Nanobody Design Against an Excisionase Family DNA Binding Protein

The target, an excisionase family DNA binding protein from Pseudomonadota: MGTLVTVDINGAADMMKVHPKTILDLIRDGVLPAARIGRAYVLLSKDVLDYVQQQITNQTAERLAIQGRQIRPPDKRPRRTRRSPPNL

The starting nanobody, numbered sequentially along its chain: EVQLVESGGGVVQPGGSLRLSCAASGFPTRIDIMYWYRQAAGIERELIASITYYGATKYVDSVKGRFTISRDNSENTMYLQMNSLRAEDTGLYYCTAKQAYIDADGDARYREYWGQGTLVTVSS

Computed backbone of the complex, before any changes:
């Protein structure tokens, strides 16, 4: 039952159906945990799958929220405020 | 729906301590990365610390050793323990968050969220 199988960048990219650069970006930003062992990044497959699950959950929630906005009465008041932060 | 609410700001003497909190609500899943920024009067906002969901932290040199960022993932709350406070730490402290997503082209993108800020005043 272990999800302790390791993958490299290409393996993670295949699991997520994305370009390897996308995996590198997520590693660099700290979204995906990885270790550098020798010249290569190594990830636990469990962590890659957990990230996929979070994207499934978030996007499903977004789709339902869009459907909810389309059917509820008009409400013009903003519910939150967003601003761009400076880069690190 | 999504909100970040800071608290814990106040007036403190030099050398004192404060603990800031940032409560997040309305996020359907974990929050990938959270940050503390500060802004002194007349100066651009400065990133001072960050923490990932997995607990990796970064600090700007001016706060290293004095400030500790942490988070409680079960409560979706981030903290900033500020010790050995100095006059130059005075400012408005903002909580921010980034949520990663993969767009239609397979590229990593981020949504950014900001709180309203909590004021820290270190009086001489």
């Amino acid at each position: 039952m272990g999800t302790l199988v390791t993958v490299d960048i290409n393996g993670a990219a295949d699991m997520m159906k994305v370009h390897p650069k996308t995996i590198l970006d997520l590693i660099r930003d700290g979204v995906l945990p990885a270790a550098r062992i020798g010249r290569a990044y190594v990830l636990l497959s469990k962590d890659v799958l957990d990230y996929v699950q979070q994207q499934i959950t978030n996007q499903t929630a977004e789709r339902l929220a869009i459907q909810g906005r389309q059917i509820r009465p008009p409400d013009k008041r903003p519910r939150r405020t967003r601003r761009s932060p400076p880069n690190l | 729906e999504v909100q970040l609410v800071e608290s814990g700001g106040g007036v403190v003497q030099p050398g004192g301590s404060l603990r800031l909190s940032c409560a997040a609500s309305g996020f359907p899943t974990r929050i990938d990365i959270m940050y503390w920024y500060r802004q002194a009067a007349g100066i651009e906002r400065e990133l001072i610390a960050s923490i990932t969901y997995y607990g990796a932290t970064k600090y700007v040199d001016s706060v290293k050793g004095r400030f500790t960022i942490s988070r409680d993932n079960s409560e979706n709350t981030m903290y900033l323990q500020m010790n050995s406070l100095r006059a130059e730490d005075t400012g408005l402290y903002y909580c921010t968050a980034k949520q990663a997503y993969i767009d239609a082209d397979g590229d990593a993108r981020y949504r950014e969220y900001w709180g309203q800020g909590t004021l820290v005043t270190v009086s001489s």

All structures and binding effects here were computed rather than measured, so each is a prediction.

1. With the starting nanobody as the template, p.Thr29Ser/p.Ala100Val was predicted to weaken binding greatly. In the template, Thr29 of CDR1 lay against target Gln54 and Asn58, and Ala100 of CDR3 against target Val31. The mutant could not be placed reliably. A branched valine may have crowded a site that suited alanine, but this pair alone could not separate the edits.

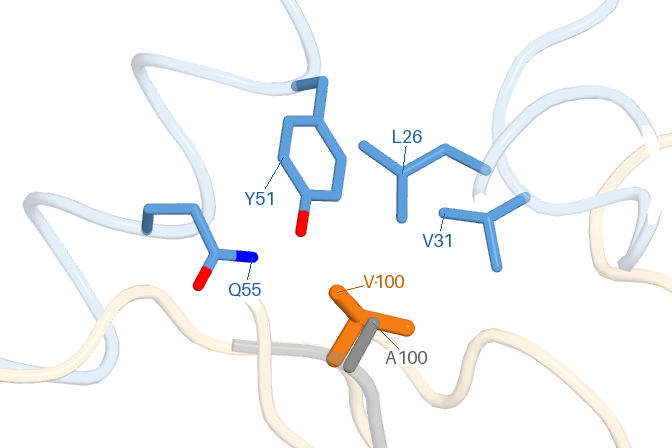
p.Ala100Val, laid onto the template's pose, with the old side chain gray, the new one orange, and target Leu26, Val31, Tyr51 and Gln55 blue. Dashes in these pictures mark polar contacts in a single prediction; a bond that most other predictions lack is treated as absent in the text.

2. Alone, p.Thr29Ser was computed to be neutral, and the template was kept. Serine, lacking threonine's methyl group, traded the packing against target Gln54 and Asn58 for a hydrogen bond to Asn58. This tolerance pointed to Val100 as the likely source of the first mutant's loss.

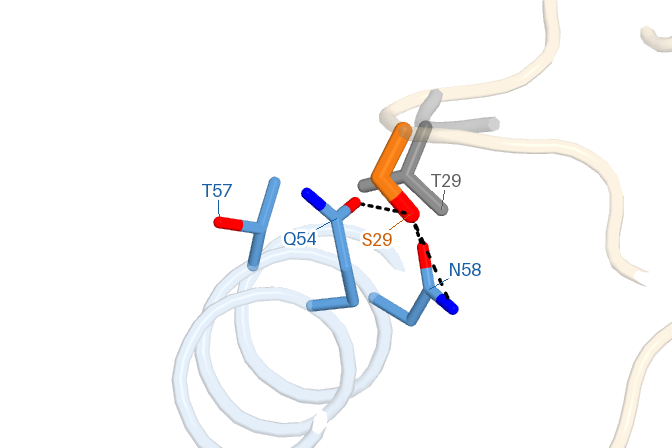
p.Thr29Ser beside target Gln54, Thr57 and Asn58.

3. The CDR2 edit p.Tyr54Phe left predicted binding about the same and was not adopted. Both rings rested on target Pro33, suggesting that the tyrosine hydroxyl added little. Aromatic faces commonly pair well with a proline ring.

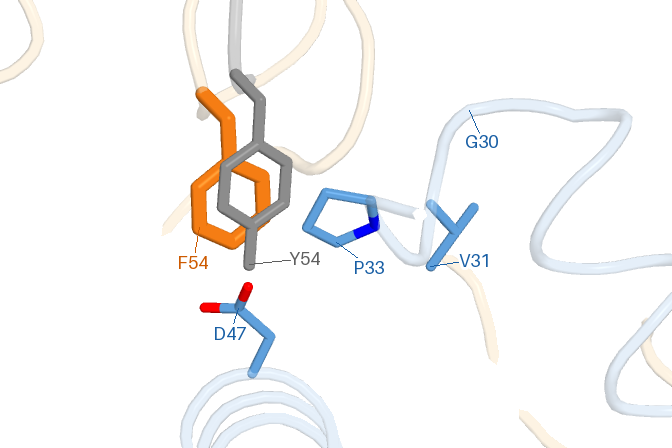
p.Tyr54Phe with target Gly30, Val31, Pro33 and Asp47.

4. The mutant p.Tyr54Leu/p.Asp107Leu was computed to be unfavorable and was set aside. Binder Tyr54 had covered target Pro33, while Asp107 in CDR3 only grazed target Thr22. No dependable complex emerged. Losing the aromatic ring was one plausible cause, and replacing a charged loop residue with a hydrophobic one was another.

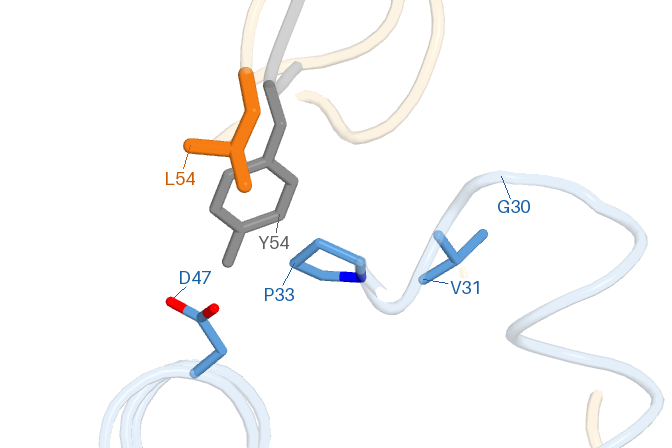
p.Tyr54Leu near target Gly30, Val31, Pro33 and Asp47.

5. For p.Pro28Tyr/p.Tyr54Trp, predicted binding was essentially unchanged, so the template stood. In CDR1, Tyr28 brushed target Asn58 as lightly as proline had. Binder Trp54 kept the contact with target Pro33 and added a hydrogen bond to the backbone of target Val31. A larger aromatic ring apparently fitted, without evident benefit.

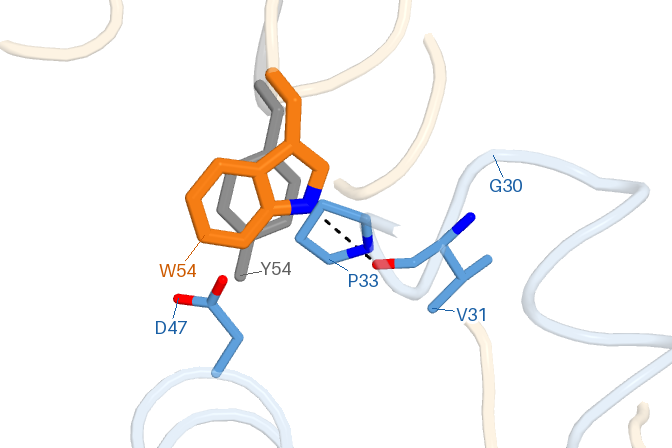
p.Tyr54Trp alongside target Gly30, Val31, Pro33 and Asp47.

6. The CDR3 pair p.Gln99Arg/p.Glu112Asp was predicted to weaken binding and was dropped. Binder Gln99 had made no lasting contact, whereas Glu112 had leaned on target Pro85. The mutant's placement was uncertain. The shorter aspartate may have fallen out of reach, or arginine may have disturbed the loop.

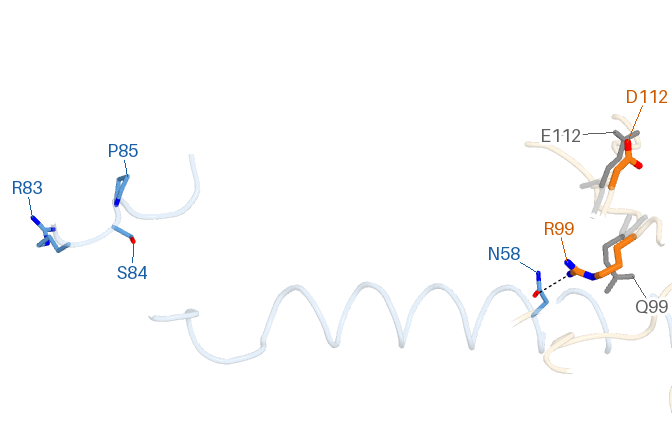
p.Gln99Arg/p.Glu112Asp with target Asn58, Arg83, Ser84 and Pro85.

7. Combining CDR1 and CDR3 edits, p.Thr29Ser/p.Arg111Asn was computed to make little difference, and neither was retained. Binder Ser29 touched target Asn58 but no longer Gln54, and position 111 had no stable partner before or after. Binder Arg30 gained a hydrogen bond to the backbone of target Val31, with no net advantage.

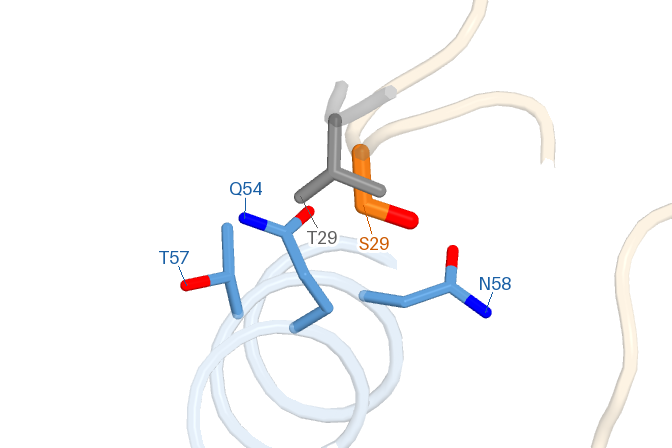
p.Thr29Ser shown with target Gln54, Thr57 and Asn58.

8. Weaker binding was predicted for p.Arg30Gln/p.Ile102Val, which was discarded. Arg30 in CDR1 had lain along target Gln54, and Ile102 in CDR3 against target Val18 and Thr22. Both edits shortened a contacting side chain, so reduced packing was a reasonable inference, although there was no trustworthy model of the complex to confirm it.

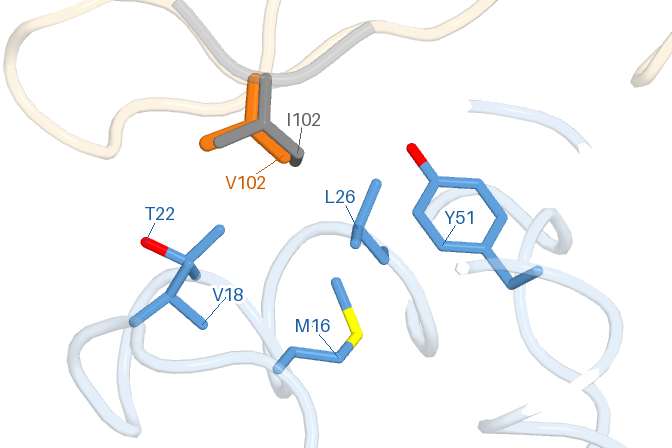
p.Ile102Val among target Met16, Val18, Thr22, Leu26 and Tyr51.

9. The mutant p.Pro28Tyr/p.Tyr54Lys was computed to be unfavorable, and the template remained. Its position on the target was unresolved. Because binder Tyr28 had been tolerated in mutant 5, suspicion fell on Lys54. A flexible, charged chain was probably a poor substitute for an aromatic face over target Pro33.

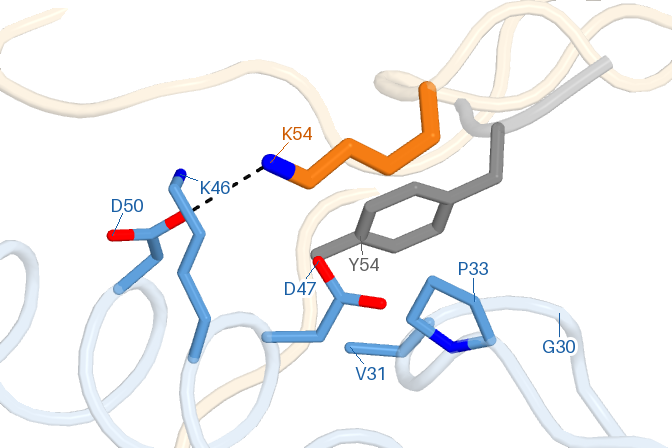
p.Tyr54Lys near target Pro33, Lys46, Asp47 and Asp50.

10. In CDR3, p.Tyr110Lys/p.Tyr113His was predicted to weaken binding and was not kept. Binder Tyr110 had both pressed against target Asp29 and hydrogen-bonded to it, while Tyr113 had no persistent contact. Lysine could in principle pair with aspartate, yet no convincing complex resulted. The ring's shape may have mattered more than complementary charge, though His113 could also have contributed.

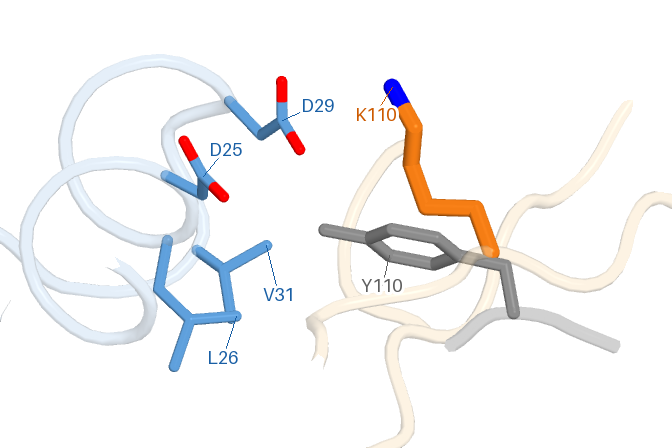
p.Tyr110Lys with target Asp25, Leu26, Asp29 and Val31.

11. The computed effect of p.Arg30Tyr/p.Tyr113Arg was unfavorable, leaving the template in place. Of the two binder residues, only Arg30 had a regular partner, target Gln54, and the mutant could not be positioned with confidence. A rigid ring may have fitted less well than arginine's flexible chain, or Tyr113 may have supported CDR3 indirectly.

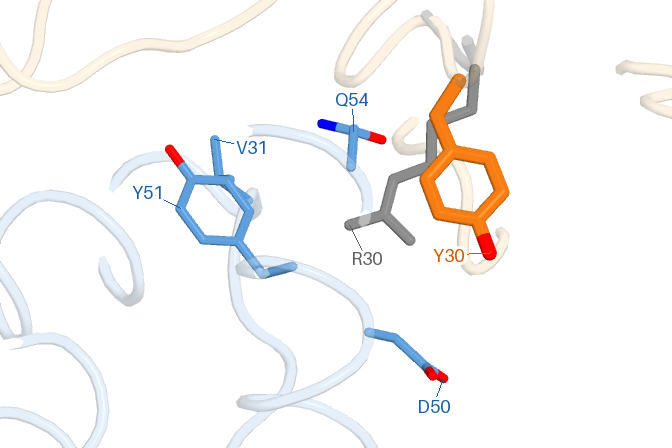
p.Arg30Tyr beside target Val31, Asp50, Tyr51 and Gln54.

12. The CDR2 pair p.Thr52Arg/p.Tyr54Phe was predicted to strengthen binding and became the template. Binder Arg52 kept threonine's contact with target Gly30 and reached the backbone of target Asp29 with a hydrogen bond. Binder Phe54 stayed on target Pro33, and binder Arg30 bonded to the backbone of target Val31. Since Phe54 alone had been neutral, the long hydrogen-bond donor at position 52 probably supplied the gain in this background.

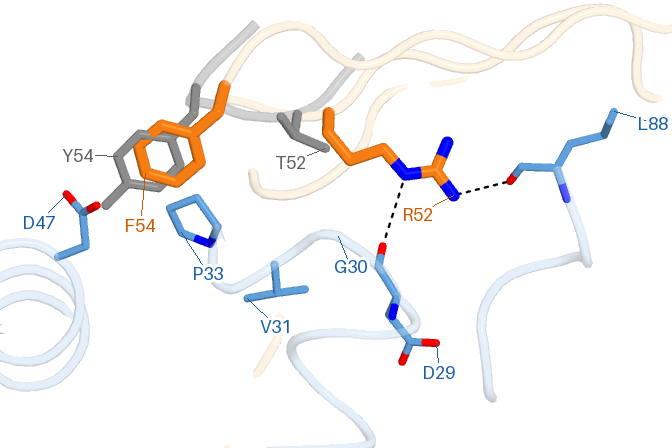
p.Thr52Arg/p.Tyr54Phe with target Asp29, Gly30, Val31, Pro33 and Leu88.

13. For p.Arg30Leu/p.Lys58Thr, the computed effect was strongly unfavorable, and the edits were rejected. Binder Arg30 had hydrogen-bonded to the backbone of target Val31, and held target Gln54 through packing and a bond from its own backbone. Lys58 in CDR2 had no consistent partner. No reliable arrangement was found. Leucine's lack of a side-chain donor offered a likely explanation, but that edit was not isolated.

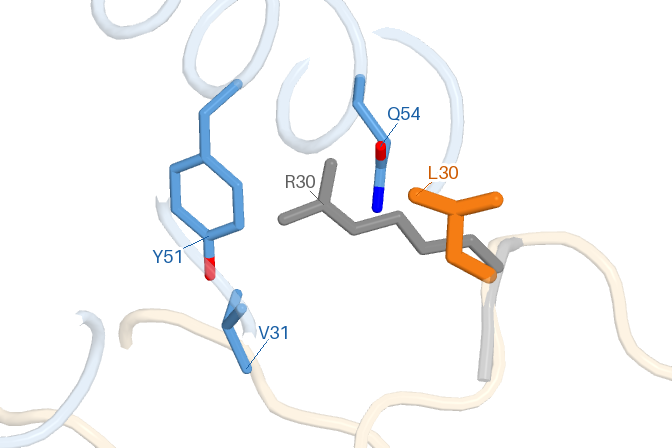
p.Arg30Leu near target Val31, Tyr51 and Gln54.

14. The CDR3 mutant p.Tyr101Asn/p.Arg111Tyr was computed to be favorable and was carried forward as the template. Binder position 101 touched the target only lightly before and after. Binder Tyr111 settled against target Arg80, where an aromatic ring plausibly suited better than another positive charge. Nearby, the backbones of binder Ala100 and Ile102 gained hydrogen bonds to target Tyr51 and Gln55, respectively. Ile102 also met target Met16, while binder Ala108 left target Leu26. Either edit could have driven this resettling.

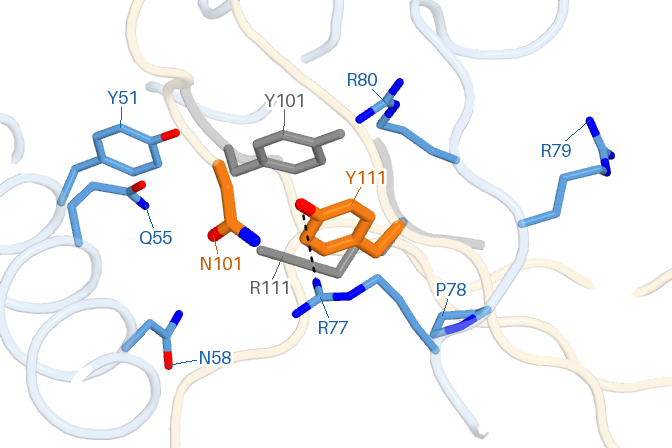
p.Tyr101Asn/p.Arg111Tyr with target Tyr51, Gln55, Asn58 and Arg77 through Arg80.

15. The CDR1 edit p.Pro28Ile was predicted to strengthen binding and entered the template. Proline had only skimmed target Asn58, whereas isoleucine nestled against target Thr57 on the same helix. Its branched hydrocarbon chain probably supplied close packing that neither proline nor the earlier tyrosine had offered.

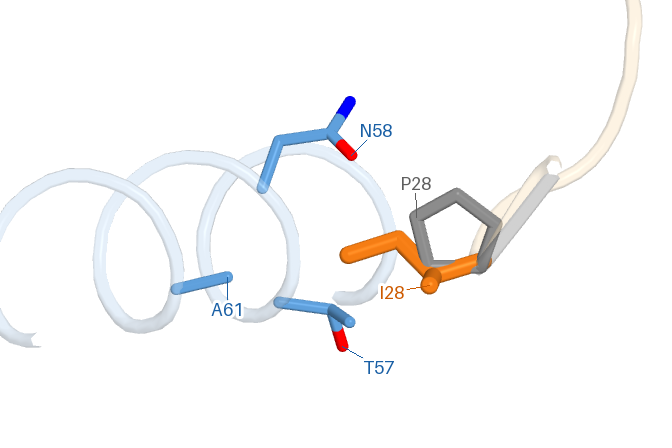
p.Pro28Ile beside target Thr57, Asn58 and Ala61.

16. With p.Ser50Gly/p.Tyr110Ala, binding was predicted to weaken sharply, so the template was kept. Ser50 in CDR2 had hydrogen-bonded to the backbone of target Leu88. Binder Tyr110 had bridged two target regions, touching Asp29 and Val31 as well as Arg83 through Pro85, with a hydrogen bond to Asp29 and a backbone bond to Thr81. The mutant lacked a credible placement. Removing the ring probably left a cavity, though the lost serine hydroxyl may have shared responsibility.

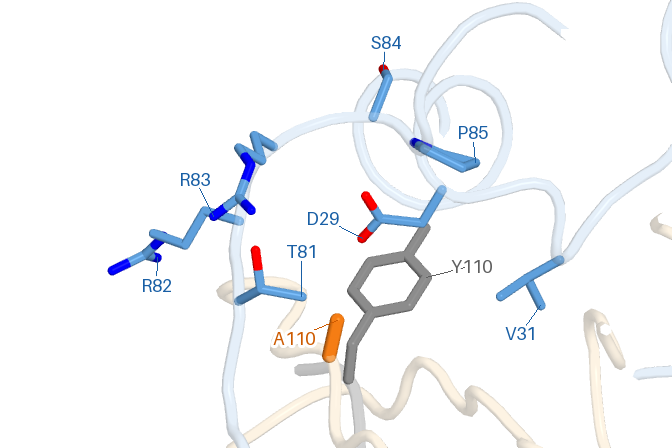
p.Tyr110Ala among target Asp29, Val31 and Thr81 through Pro85.

17. The reversion p.Arg52Thr was computed to be roughly neutral, and Arg52 stayed in the template. Threonine still touched target Gly30 but lacked arginine's hydrogen bonds to the backbones of target Asp29 and Leu88. The nanobody shifted: its Thr29 and Asn101 lost their bonds to target Asn58, and its Val60 left target Leu88. These losses did not explain the unchanged outcome, which suggested that arginine's earlier benefit depended on its surroundings.

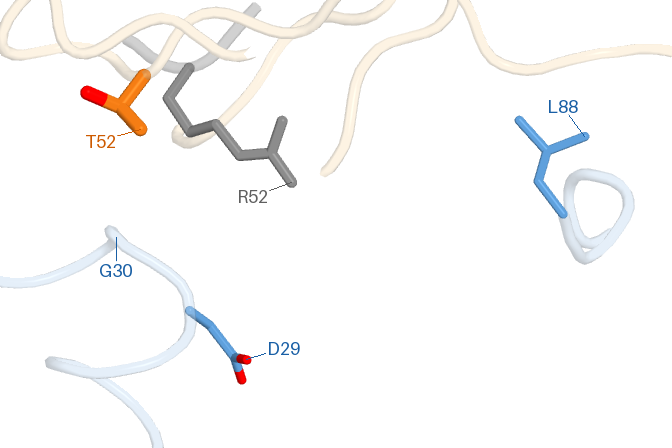
p.Arg52Thr with target Asp29, Gly30 and Leu88.

18. In CDR2, p.Tyr59Leu had no clear effect on predicted binding and was not adopted. Both side chains made only glancing contact with target Leu88, consistent with a peripheral position. Binder Lys58 gained a hydrogen bond to the backbone of target Asn87, while binder Tyr110 lost contact with target Arg83 and Ser84, changes that may have offset each other.

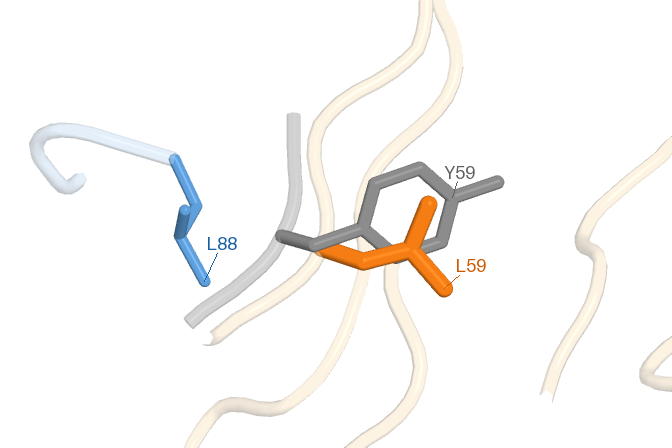
p.Tyr59Leu next to target Leu88.

19. The CDR3 edit p.Ala100Leu was computed to be highly unfavorable and was discarded. Leucine kept the contact with target Val31 and the backbone bonds to target Tyr51 and Gln55, and also reached target Leu26. However, the nanobody moved. Its Ile33 gained target Val31, but its Tyr35 lost target Pro86, and its Ile102 lost packing against target Met16 and Gln55. As suspected for valine, extra bulk here seemed to displace the surrounding interface.

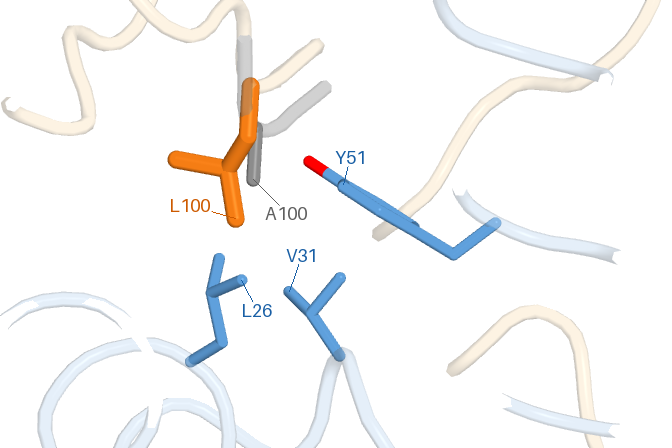
p.Ala100Leu with target Leu26, Val31 and Tyr51.

The best design was mutant 15, which carried p.Pro28Ile/p.Thr52Arg/p.Tyr54Phe/p.Tyr101Asn/p.Arg111Tyr. It was predicted to bind far more strongly than the starting nanobody, and its interface was modeled with confidence.

Its sequence: EVQLVESGGGVVQPGGSLRLSCAASGFITRIDIMYWYRQAAGIERELIASIRYFGATKYVDSVKGRFTISRDNSENTMYLQMNSLRAEDTGLYYCTAKQANIDADGDARYYEYWGQGTLVTVSS

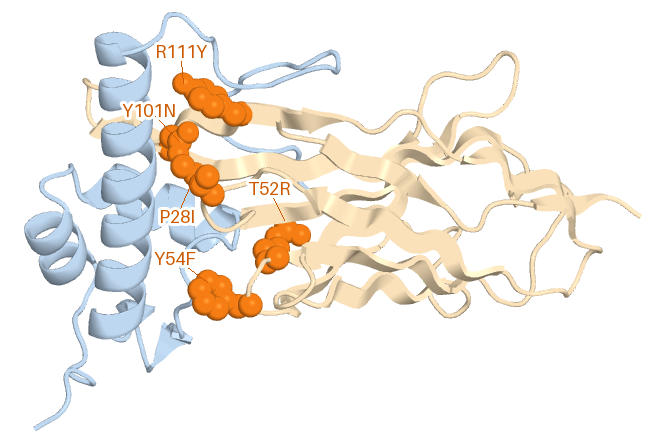
The whole final complex, with the target pale blue, the binder pale orange, and side chains that differ from the start as orange spheres.

Overall, the predictions favored a binder that engaged three target regions: the helix from Tyr51 to Asn58, the stretch from Asp29 to Pro33, and the tail from Arg80 to Leu88. Along the helix, they favored binder Ile28 against target Thr57, the only gain traced to a lone edit. Binder position 29 accepted threonine or serine, and Arg30 linked the helix to the backbone of target Val31. In CDR3, a small Ala100 and a hydrophobic Ile102 accompanied backbone hydrogen bonds to the helix, and Asn101 and Tyr111 were favored as a pair.

Over target Pro33, the predictions favored an aromatic ring at binder position 54, whether phenylalanine, tyrosine or tryptophan. Binder Arg52 appeared helpful at first but was later dispensable. Binder Tyr110 joined target Asp29 and Val31 to the tail, which also rested on binder Ile33, Tyr35, Leu47 and Val60 and hydrogen-bonded to binder Ser50.

The clearest thing to avoid was added bulk at binder position 100. The predictions also disfavored losing the ring at binder position 54 or 110, replacing Arg30, and shortening Ile102 or Glu112, although each of those lessons came from paired edits and was less certain.